The target is 7,8-dihydroneopterin aldolase from Chlamydiota bacterium.

Target sequence: MRGIIKIADLKVRCTIGVSSEEREKEQELSIDLDLESNFSKCVTTDAIEDAINYDEVIQLVRQTALSKPFRLLETFASELLHALFESFPVSWAKITVKKPALCAAIELERRR

Starting nanobody binder, numbered sequentially along the chain: EVQLVESGGGLVQAGGSLRLSCVASGIDLSEFVMAWYRQPPGNERDWVATILGKVLLYADSVKGRFTVSRDNAKNTLYLQMNSLEPEDTATYYCWDALRKIWGQGTLVTVSS

Modelled complex:
């Protein structure tokens, strides 16, 4: 049984920006995630260790935002996809990173 | 009290190797993103490498030459530096991104 975990409007404060001056100022990103995985085991066992833990996903998103000084939203989204696929048993993921102050967003997806 | 203490710096000739250590106290390194930064003389701190769970990230300038790793039993972050170049001369710092805590730094000097 394949299913999609959806996390919507996750607020992340970070210092992403092209210049070092931009990166000195925190800004807020809004992130949507769609993660495809196999739900067959967790729906049978009702056990958290057999499911993708949403709190761990959210923590990974926040830690990825802090992992290095990103200049571009595209680079951040790419690194986040990589981290998600390395850390969780996902088969497909879509990430939308929104920069509300500029009314701009990027969307990136990957299939395993 | 959370402390990060770097060691292993020194003077080395170009082409040589050093292994830096960062011992953490007051936190469990296995739960957090940890990074290495460096500050060349007279310059700003530059990101070097990050360990984010199972994911290892490197700056382009050190990729293939440096390896970041973690020993959870010793609560220690490592940076193995191979094929050192004079441009690698800097004070190296470990960084706890979540708590925004820097270590004291360890000086690496690479002579030509």
């Amino acid at each position: 049984m394949r299913g999609i975990i959806k996390i919507a409007d996750l607020k992340v404060r970070c210092t992403i920006g092209v210049s070092s001056e931009e990166r000195e100022k925190e800004q807020e990103l809004s992130i949507d995630l769609d993660l495809e995985s196999n739900f067959s085991k967790c729906v049978t066992t009702d056990a958290i260790e057999d499911a993708i833990n949403y709190d761990e996903v959210i923590q990974l998103v926040r830690q990825t935002a802090l992992s290095k000084p990103f200049r571009l939203l595209e680079t951040f989204a790419s690194e986040l996809l990589h981290a998600l696929f390395e850390s969780f048993p996902v088969s497909w993921a879509k990430i939308t990173v929104k920069k509300p102050a500029l009314c701009a967003a990027i969307e990136l997806e990957r299939r395993r | 009290e959370v402390q990060l203490v770097e060691s292993g710096g020194g003077l080395v000739q170009a082409g040589g190797s050093l292994r830096l250590s960062c011992v953490a106290s007051g936190i469990d390194l296995s739960e957090f993103v940890m990074a290495w930064y460096r500050q060349p003389p007279g310059n700003e701190r530059d990101w070097v490498a990050t360990i984010l769970g199972k994911v290892l990230l490197y700056a382009d300038s050190v990729k293939g030459r440096f390896t970041v790793s973690r020993d959870n039993a010793k609560n220690t972050l490592y940076l193995q530096m191979n094929s050192l170049e004079p441009e690698d001369t800097a004070t190296y710092y470990c960084w706890d991104a979540l708590r925004k805590i820097w270590g004291q730094g360890t000086l690496v000097t690479v002579s030509s």

All structures and binding effects described here are computed predictions, not measurements.

## Round 1: Binder positions 57 and 97

Following Leu57→Thr + Ala97→Phe, the complex is predicted to be far less stable. In the parent sequence, Leu57 of CDR2 grazes target Ser67 and Glu79, while Ala97 of CDR3 rests against target Leu66. The variant has no reliable binding pose. A phenyl ring may overfill the space beside Leu66, but either swap could be responsible.

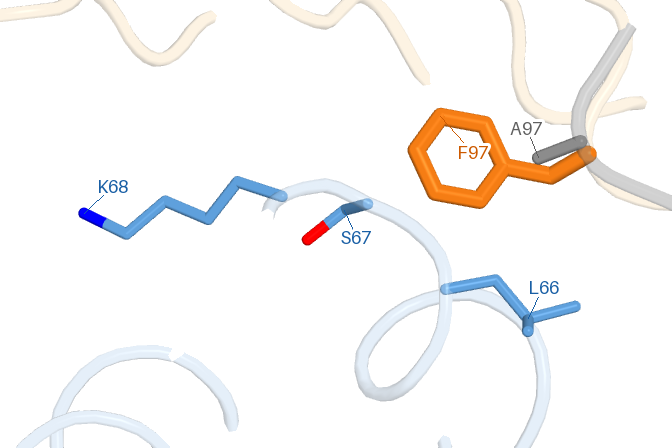
Ala97→Phe is overlaid on the parent pose near target Leu66, Ser67 and Lys68, with the old side chain gray, the new one orange and the target blue. In every panel, a dashed line is a polar contact in that particular model; the text counts only contacts that most of the models share.

## Round 2: Binder positions 57 and 98

Per the model, Leu57→Arg + Leu98→Met probably impairs recognition of the target severely. Both leucines make only marginal contact, with Leu98 of CDR3 brushing target Leu66. Arginine brings a positive charge and methionine a more flexible chain, but without a dependable pose their effects cannot be traced.

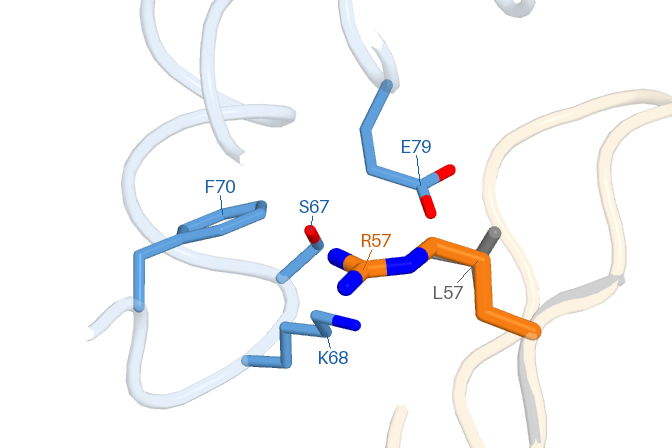
Leu57→Arg is overlaid on the parent pose near target Ser67, Lys68, Phe70 and Glu79.

## Round 3: Binder positions 31 and 52

The prediction for Glu31→Gln + Leu52→Phe is strongly affinity-enhancing. In CDR1, Glu31 hardly reaches target Gln63, whereas the neutral Gln31 forms a backbone hydrogen bond with it. In CDR2, Phe52 retains the leucine's packing against target Leu60, Gln63 and Thr64 and extends it to Ser67 and Ala83.

The broad ring plausibly covers this helical surface more completely, although its contribution cannot be separated from that of Gln31. The gain comes even though binder Val55 loses contact with target Glu86 and binder Lys100 loses its salt bridge to target Glu26. This variant becomes the parent sequence.

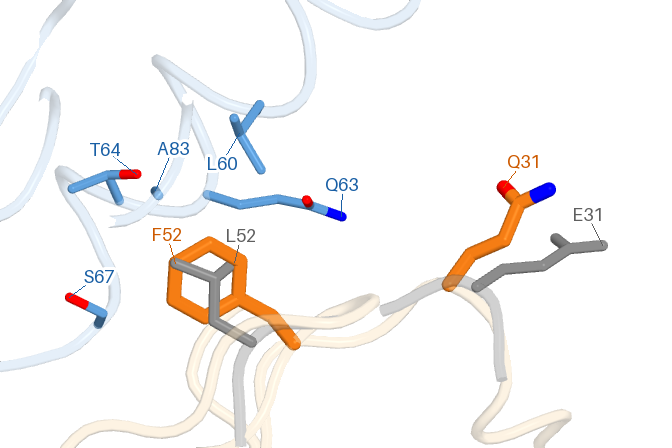
Leu52→Phe and Glu31→Gln are shown with target Leu60, Gln63, Thr64, Ser67 and Ala83.

## Round 4: Binder positions 33 and 57

The pair Val33→Gln + Leu57→Tyr is predicted to underperform the parent sequence by a wide margin. Val33 of CDR1 packs against target Gln63 and Ser67, and Leu57 now skims target Ser67, Lys68, Glu79 and His82. Both replacements are larger and more polar, and the model cannot place the variant with confidence. Crowding around Ser67 is one possible cause.

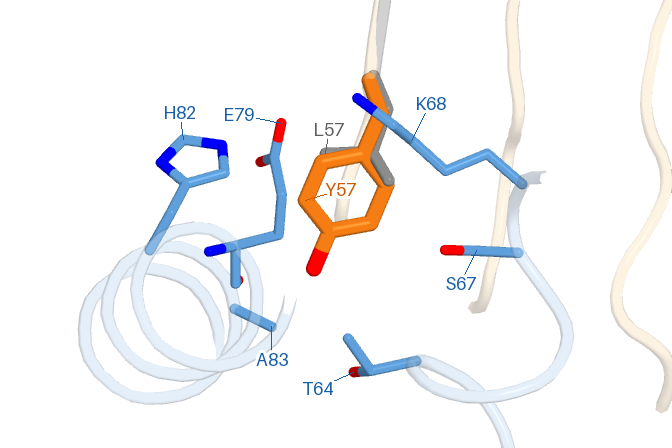
Leu57→Tyr is overlaid on the parent pose near target Ser67, Lys68, Glu79 and His82.

## Round 5: Binder positions 33 and 56

Swap in Val33→Tyr + Leu56→Thr and the nanobody is expected to bind far more weakly. No convincing pose emerges. Leu56 of CDR2 only brushes target His82, whereas Val33 lies directly against the helix bearing Gln63 and Ser67. That close approach may leave too little room for a tyrosine ring.

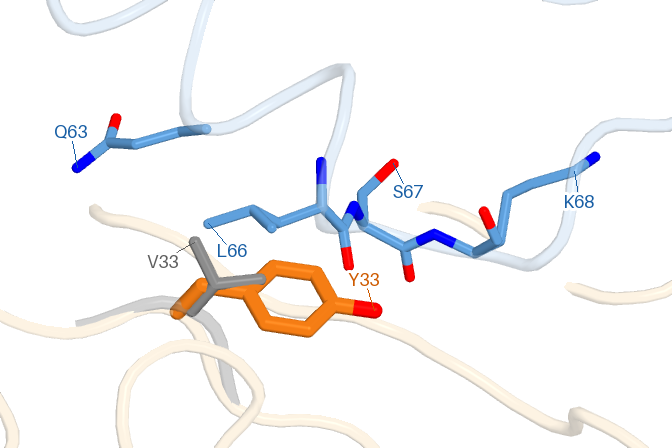
Val33→Tyr is overlaid on the parent pose near target Gln63, Leu66, Ser67 and Lys68.

## Round 6: Binder positions 50 and 54

Following Thr50→Gln + Lys54→Asn, the modelled complex is much less stable. Both positions lie in CDR2. Thr50 packs against target Ser67 and hydrogen-bonds to its backbone, while Lys54 makes glancing contact with target Glu86 and Ser87. The variant's pose is unresolved. Glutamine may be too long to reproduce the threonine's bond, and asparagine removes a positive charge near Glu86.

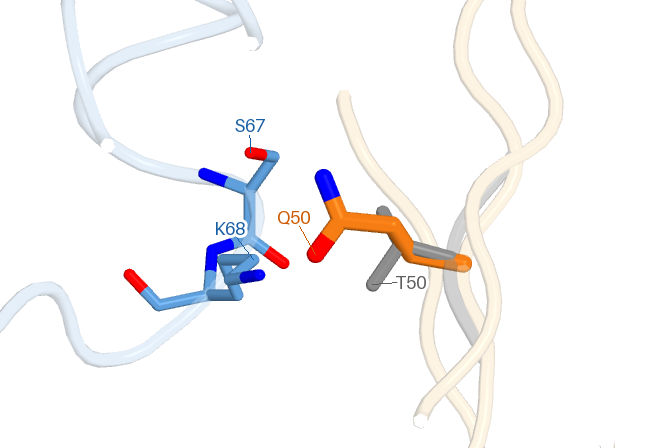
Thr50→Gln is overlaid on the parent pose near target Ser67 and Lys68.

## Round 7: Binder positions 33 and 50

Per the model, Val33→Ile + Thr50→Ser probably weakens recognition greatly. Ile33 keeps the valine's contacts with target Gln63 and Ser67 and adds Leu66. Ser50 preserves both the packing against Ser67 and the hydrogen bond to its backbone. These contacts do not explain the decline, which shows that even conservative swaps can be costly here.

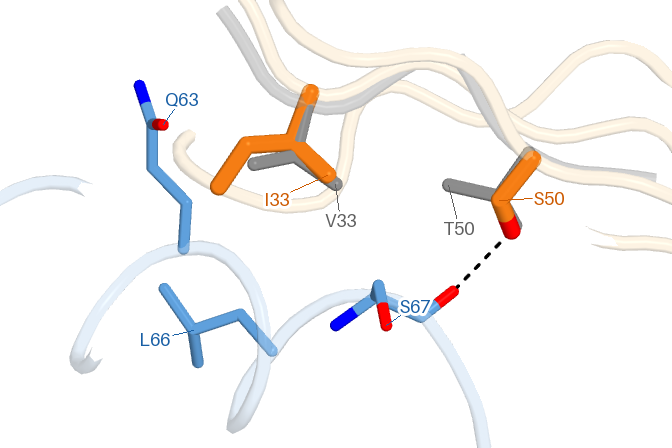
Val33→Ile and Thr50→Ser are shown with target Gln63, Leu66 and Ser67.

## Round 8: Binder positions 57 and 98

On the current parent sequence, Leu57→Arg + Leu98→Met is classed by the model as strongly affinity-reducing. Unlike in round 2, the pair yields a pose. Arg57 replaces the leucine's light contacts with salt bridges to target Glu79 and Glu86, and Met98 brushes Leu66 just as Leu98 does. The charge pairing looks favorable, but exposed salt bridges often fail to repay the cost of shedding water and immobilizing a long side chain.

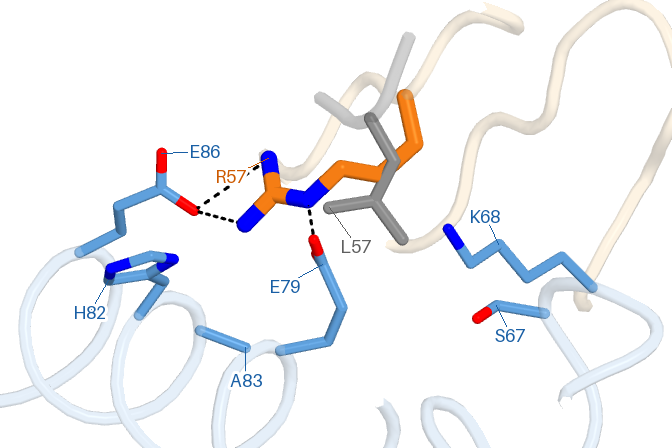
Leu57→Arg is shown with target Ser67, Lys68, Glu79, His82, Ala83 and Glu86.

## Round 9: Binder positions 55 and 56

The pair Val55→Thr + Leu56→Val is predicted to fall far short of the parent sequence. Val55 of CDR2 makes a nonpolar contact with target Ala83, and Leu56 lies at the edge of His82. The variant cannot be placed reliably. Threonine resembles valine in shape but substitutes a hydroxyl for a methyl, which may suit an alanine partner poorly. Shortening residue 56 could also contribute.

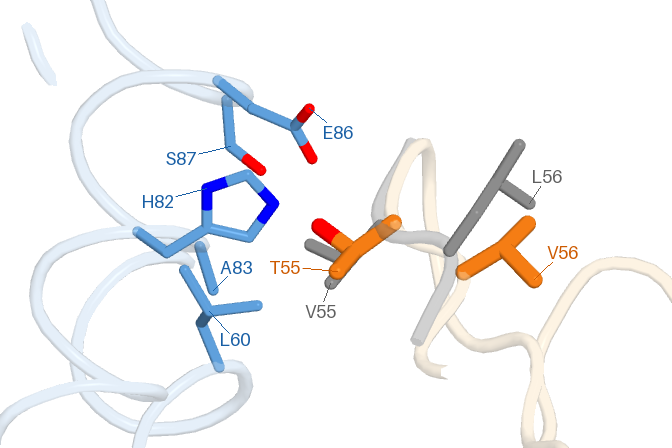
Val55→Thr and Leu56→Val are shown with target Leu60, His82, Ala83, Glu86 and Ser87.

## Round 10: Binder positions 50 and 57

Swap in Thr50→Glu + Leu57→Tyr and the result is a much weaker predicted binder. The pose is again uncertain. Glutamate replaces the hydroxyl-bearing side chain at the backbone of target Ser67 with a longer, charged one that cannot donate a hydrogen bond. Tyr57 also appears in the poor variant of round 4, so it remains a suspect too.

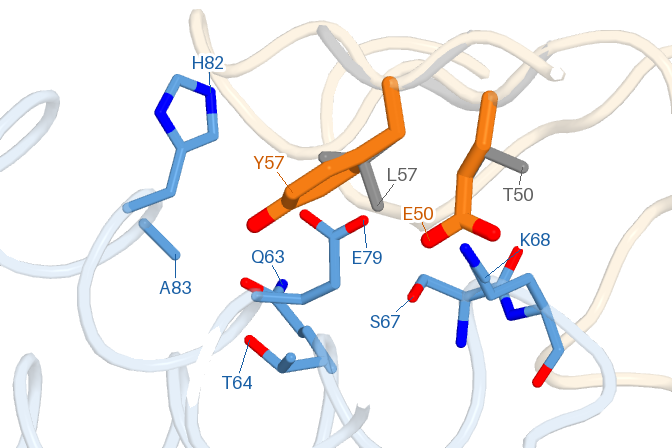
Leu57→Tyr and Thr50→Glu are overlaid on the parent pose near target Gln63, Ser67, Lys68, Glu79 and His82.

## Round 11: Binder positions 56 and 97

Following Leu56→Thr + Ala97→Gly, the computed complex is less stable. Thr56 keeps the leucine's faint contact with target His82, but Gly97 scarcely reaches Leu66, against which the alanine packs. Loss of that methyl group is a plausible cause. Together with round 1, this suggests that position 97 suits a small nonpolar side chain. Because Thr56 permits a pose here, Tyr33 becomes the likelier source of trouble in round 5.

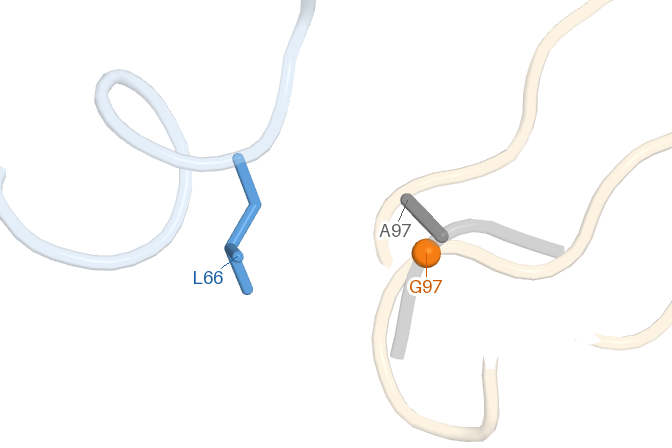
Ala97→Gly is shown with target Leu66.

## Round 12: Binder positions 31 and 57

Per the model, Gln31→Asn + Leu57→Thr probably impairs recognition severely. Both side chains shorten, and no trustworthy pose remains. The change at 31 may disturb the backbone hydrogen bond with target Gln63, while threonine offers less nonpolar surface than leucine toward target Ser67, Lys68, Glu79 and His82. Thr57 also accompanies the decline in round 1.

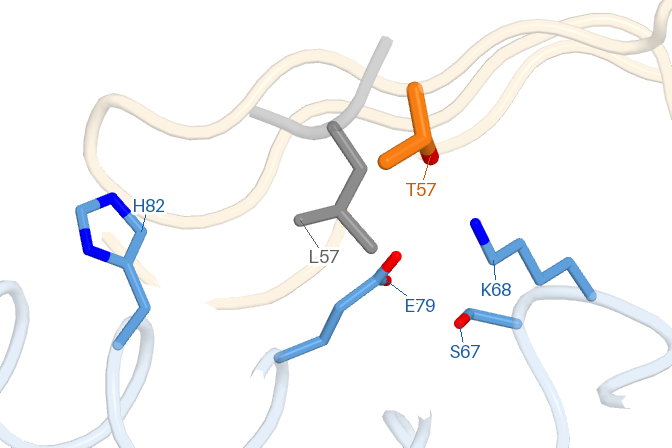
Leu57→Thr is shown with target Ser67, Lys68, Glu79 and His82.

## Round 13: Binder positions 52 and 54

The prediction for Phe52→Arg + Lys54→Thr is sharply affinity-reducing. Phe52 spans the target surface from Leu60 to Ala83, and the variant lacking it has no settled pose. Leucine and phenylalanine both pack here, so burying a charge on this uncharged patch is a likely penalty. Thr54 also removes the lysine's charge from beside target Glu86.

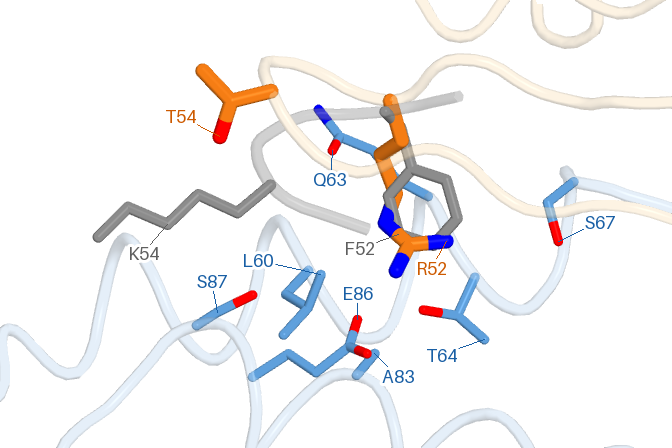
Phe52→Arg and Lys54→Thr are shown with target Leu60, Gln63, Thr64, Ser67, Ala83, Glu86 and Ser87.

## Round 14: Binder positions 54 and 55

The pair Lys54→Leu + Val55→Phe is predicted to perform far below the parent sequence. The model finds no credible arrangement for the complex. Leucine puts a nonpolar group beside target Glu86 and Ser87, and phenylalanine may be too bulky for the valine's place against Ala83. Asparagine, threonine and leucine at 54 all accompany large losses, though always with a partner swap at a more substantial contact.

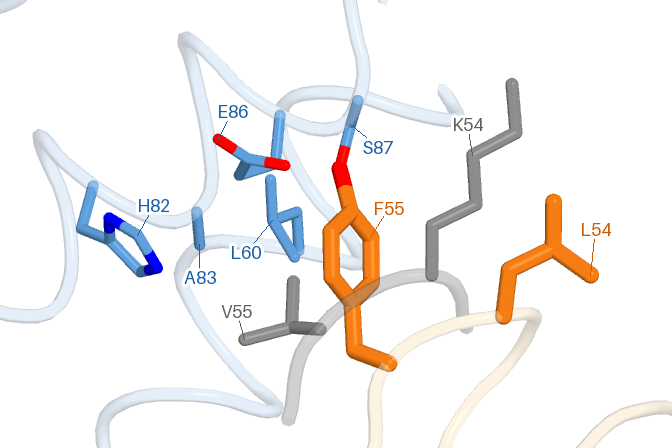
Val55→Phe and Lys54→Leu are shown with target Leu60, His82, Ala83, Glu86 and Ser87.

## Round 15: Binder positions 56 and 57

Swap in Leu56→Ile + Leu57→Arg and predicted binding becomes far weaker. Ile56 loses the light touch on target His82, while Arg57 again forms salt bridges with Glu79 and Glu86. Elsewhere, binder Lys100 regains its salt bridge to target Glu26, binder Val33 trades contact with Ser67 for Leu66, and binder Phe52 loses Ala83. The added charge pairs apparently fail to compensate for the altered packing.

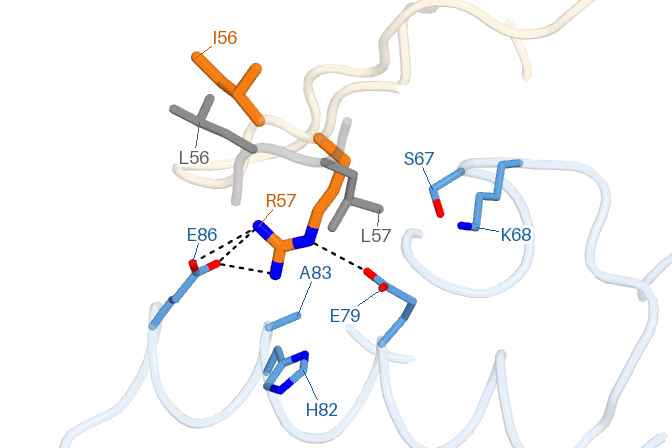
Leu57→Arg and Leu56→Ile are shown with target Ser67, Lys68, Glu79, His82, Ala83 and Glu86.

## Round 16: Binder positions 28 and 98

Following Asp28→Leu + Leu98→Asn, the complex is predicted to be more stable. Position 28 in CDR1 makes no persistent target contact with either side chain, and Asn98 only brushes target Leu66, as the leucine does. These contacts do not account for the gain. An indirect effect on loop conformation or overall charge is possible, and neither swap can be credited alone. Both are carried forward.

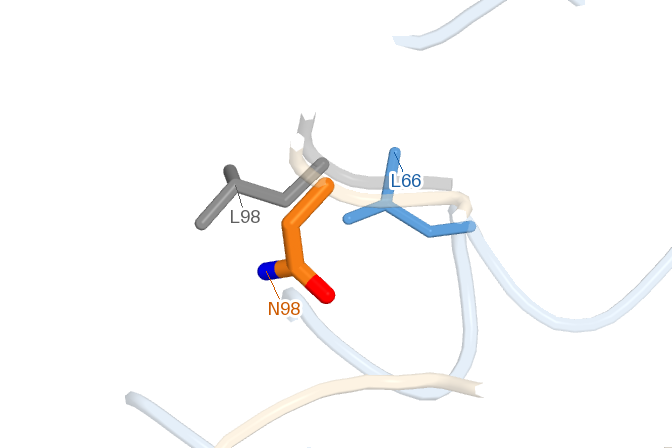
Leu98→Asn is shown with target Leu66.

## The resulting design and what the target favors

The best design carries Asp28→Leu + Glu31→Gln + Leu52→Phe + Leu98→Asn. It is predicted to bind far better than the starting nanobody, with moderate confidence in the modelled interface.

Final sequence: EVQLVESGGGLVQAGGSLRLSCVASGILLSQFVMAWYRQPPGNERDWVATIFGKVLLYADSVKGRFTVSRDNAKNTLYLQMNSLEPEDTATYYCWDANRKIWGQGTLVTVSS

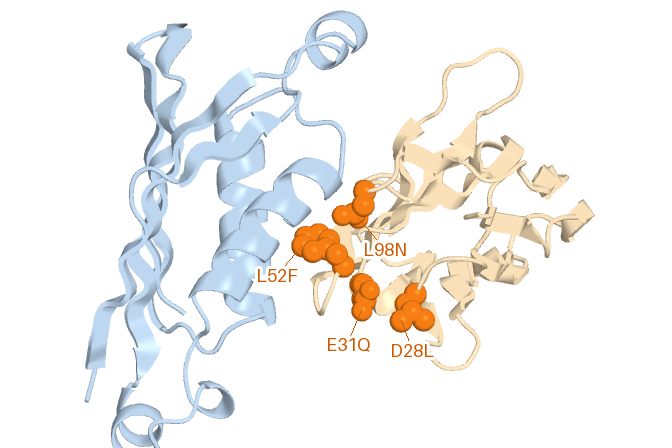
The whole final complex is shown with the target pale blue, the binder pale orange and the side chains that differ from the start as orange spheres.

The predictions favor close packing against the target helix that runs through Leu60 to Ser67. Binder position 52 suits a large hydrophobic side chain, with phenylalanine reaching across to target Ala83. Around it, compact residues are preferred: Val33 against Gln63, Leu66 and Ser67, Val55 against Ala83, and Ala97 against Leu66. Thr50 supplies a hydrogen bond to the Ser67 backbone. Framework Trp47, which is never varied, covers the target's loop residues Lys68 and Pro69.

At the margins, the predictions favor keeping Lys54, Leu56 and Leu57. Gln31, Leu28 and Asn98 belong to the improved design, although none is among its main contacts. Since every swap is tested with a partner, all preferences at single positions remain inferences.

The predictions argue against bulky rings at 33, 55 and 97, long polar side chains at 50, a charge at 52, and glycine at 97. They also disfavor replacing Leu57 with threonine, tyrosine or arginine, even when arginine forms salt bridges with target Glu79 and Glu86.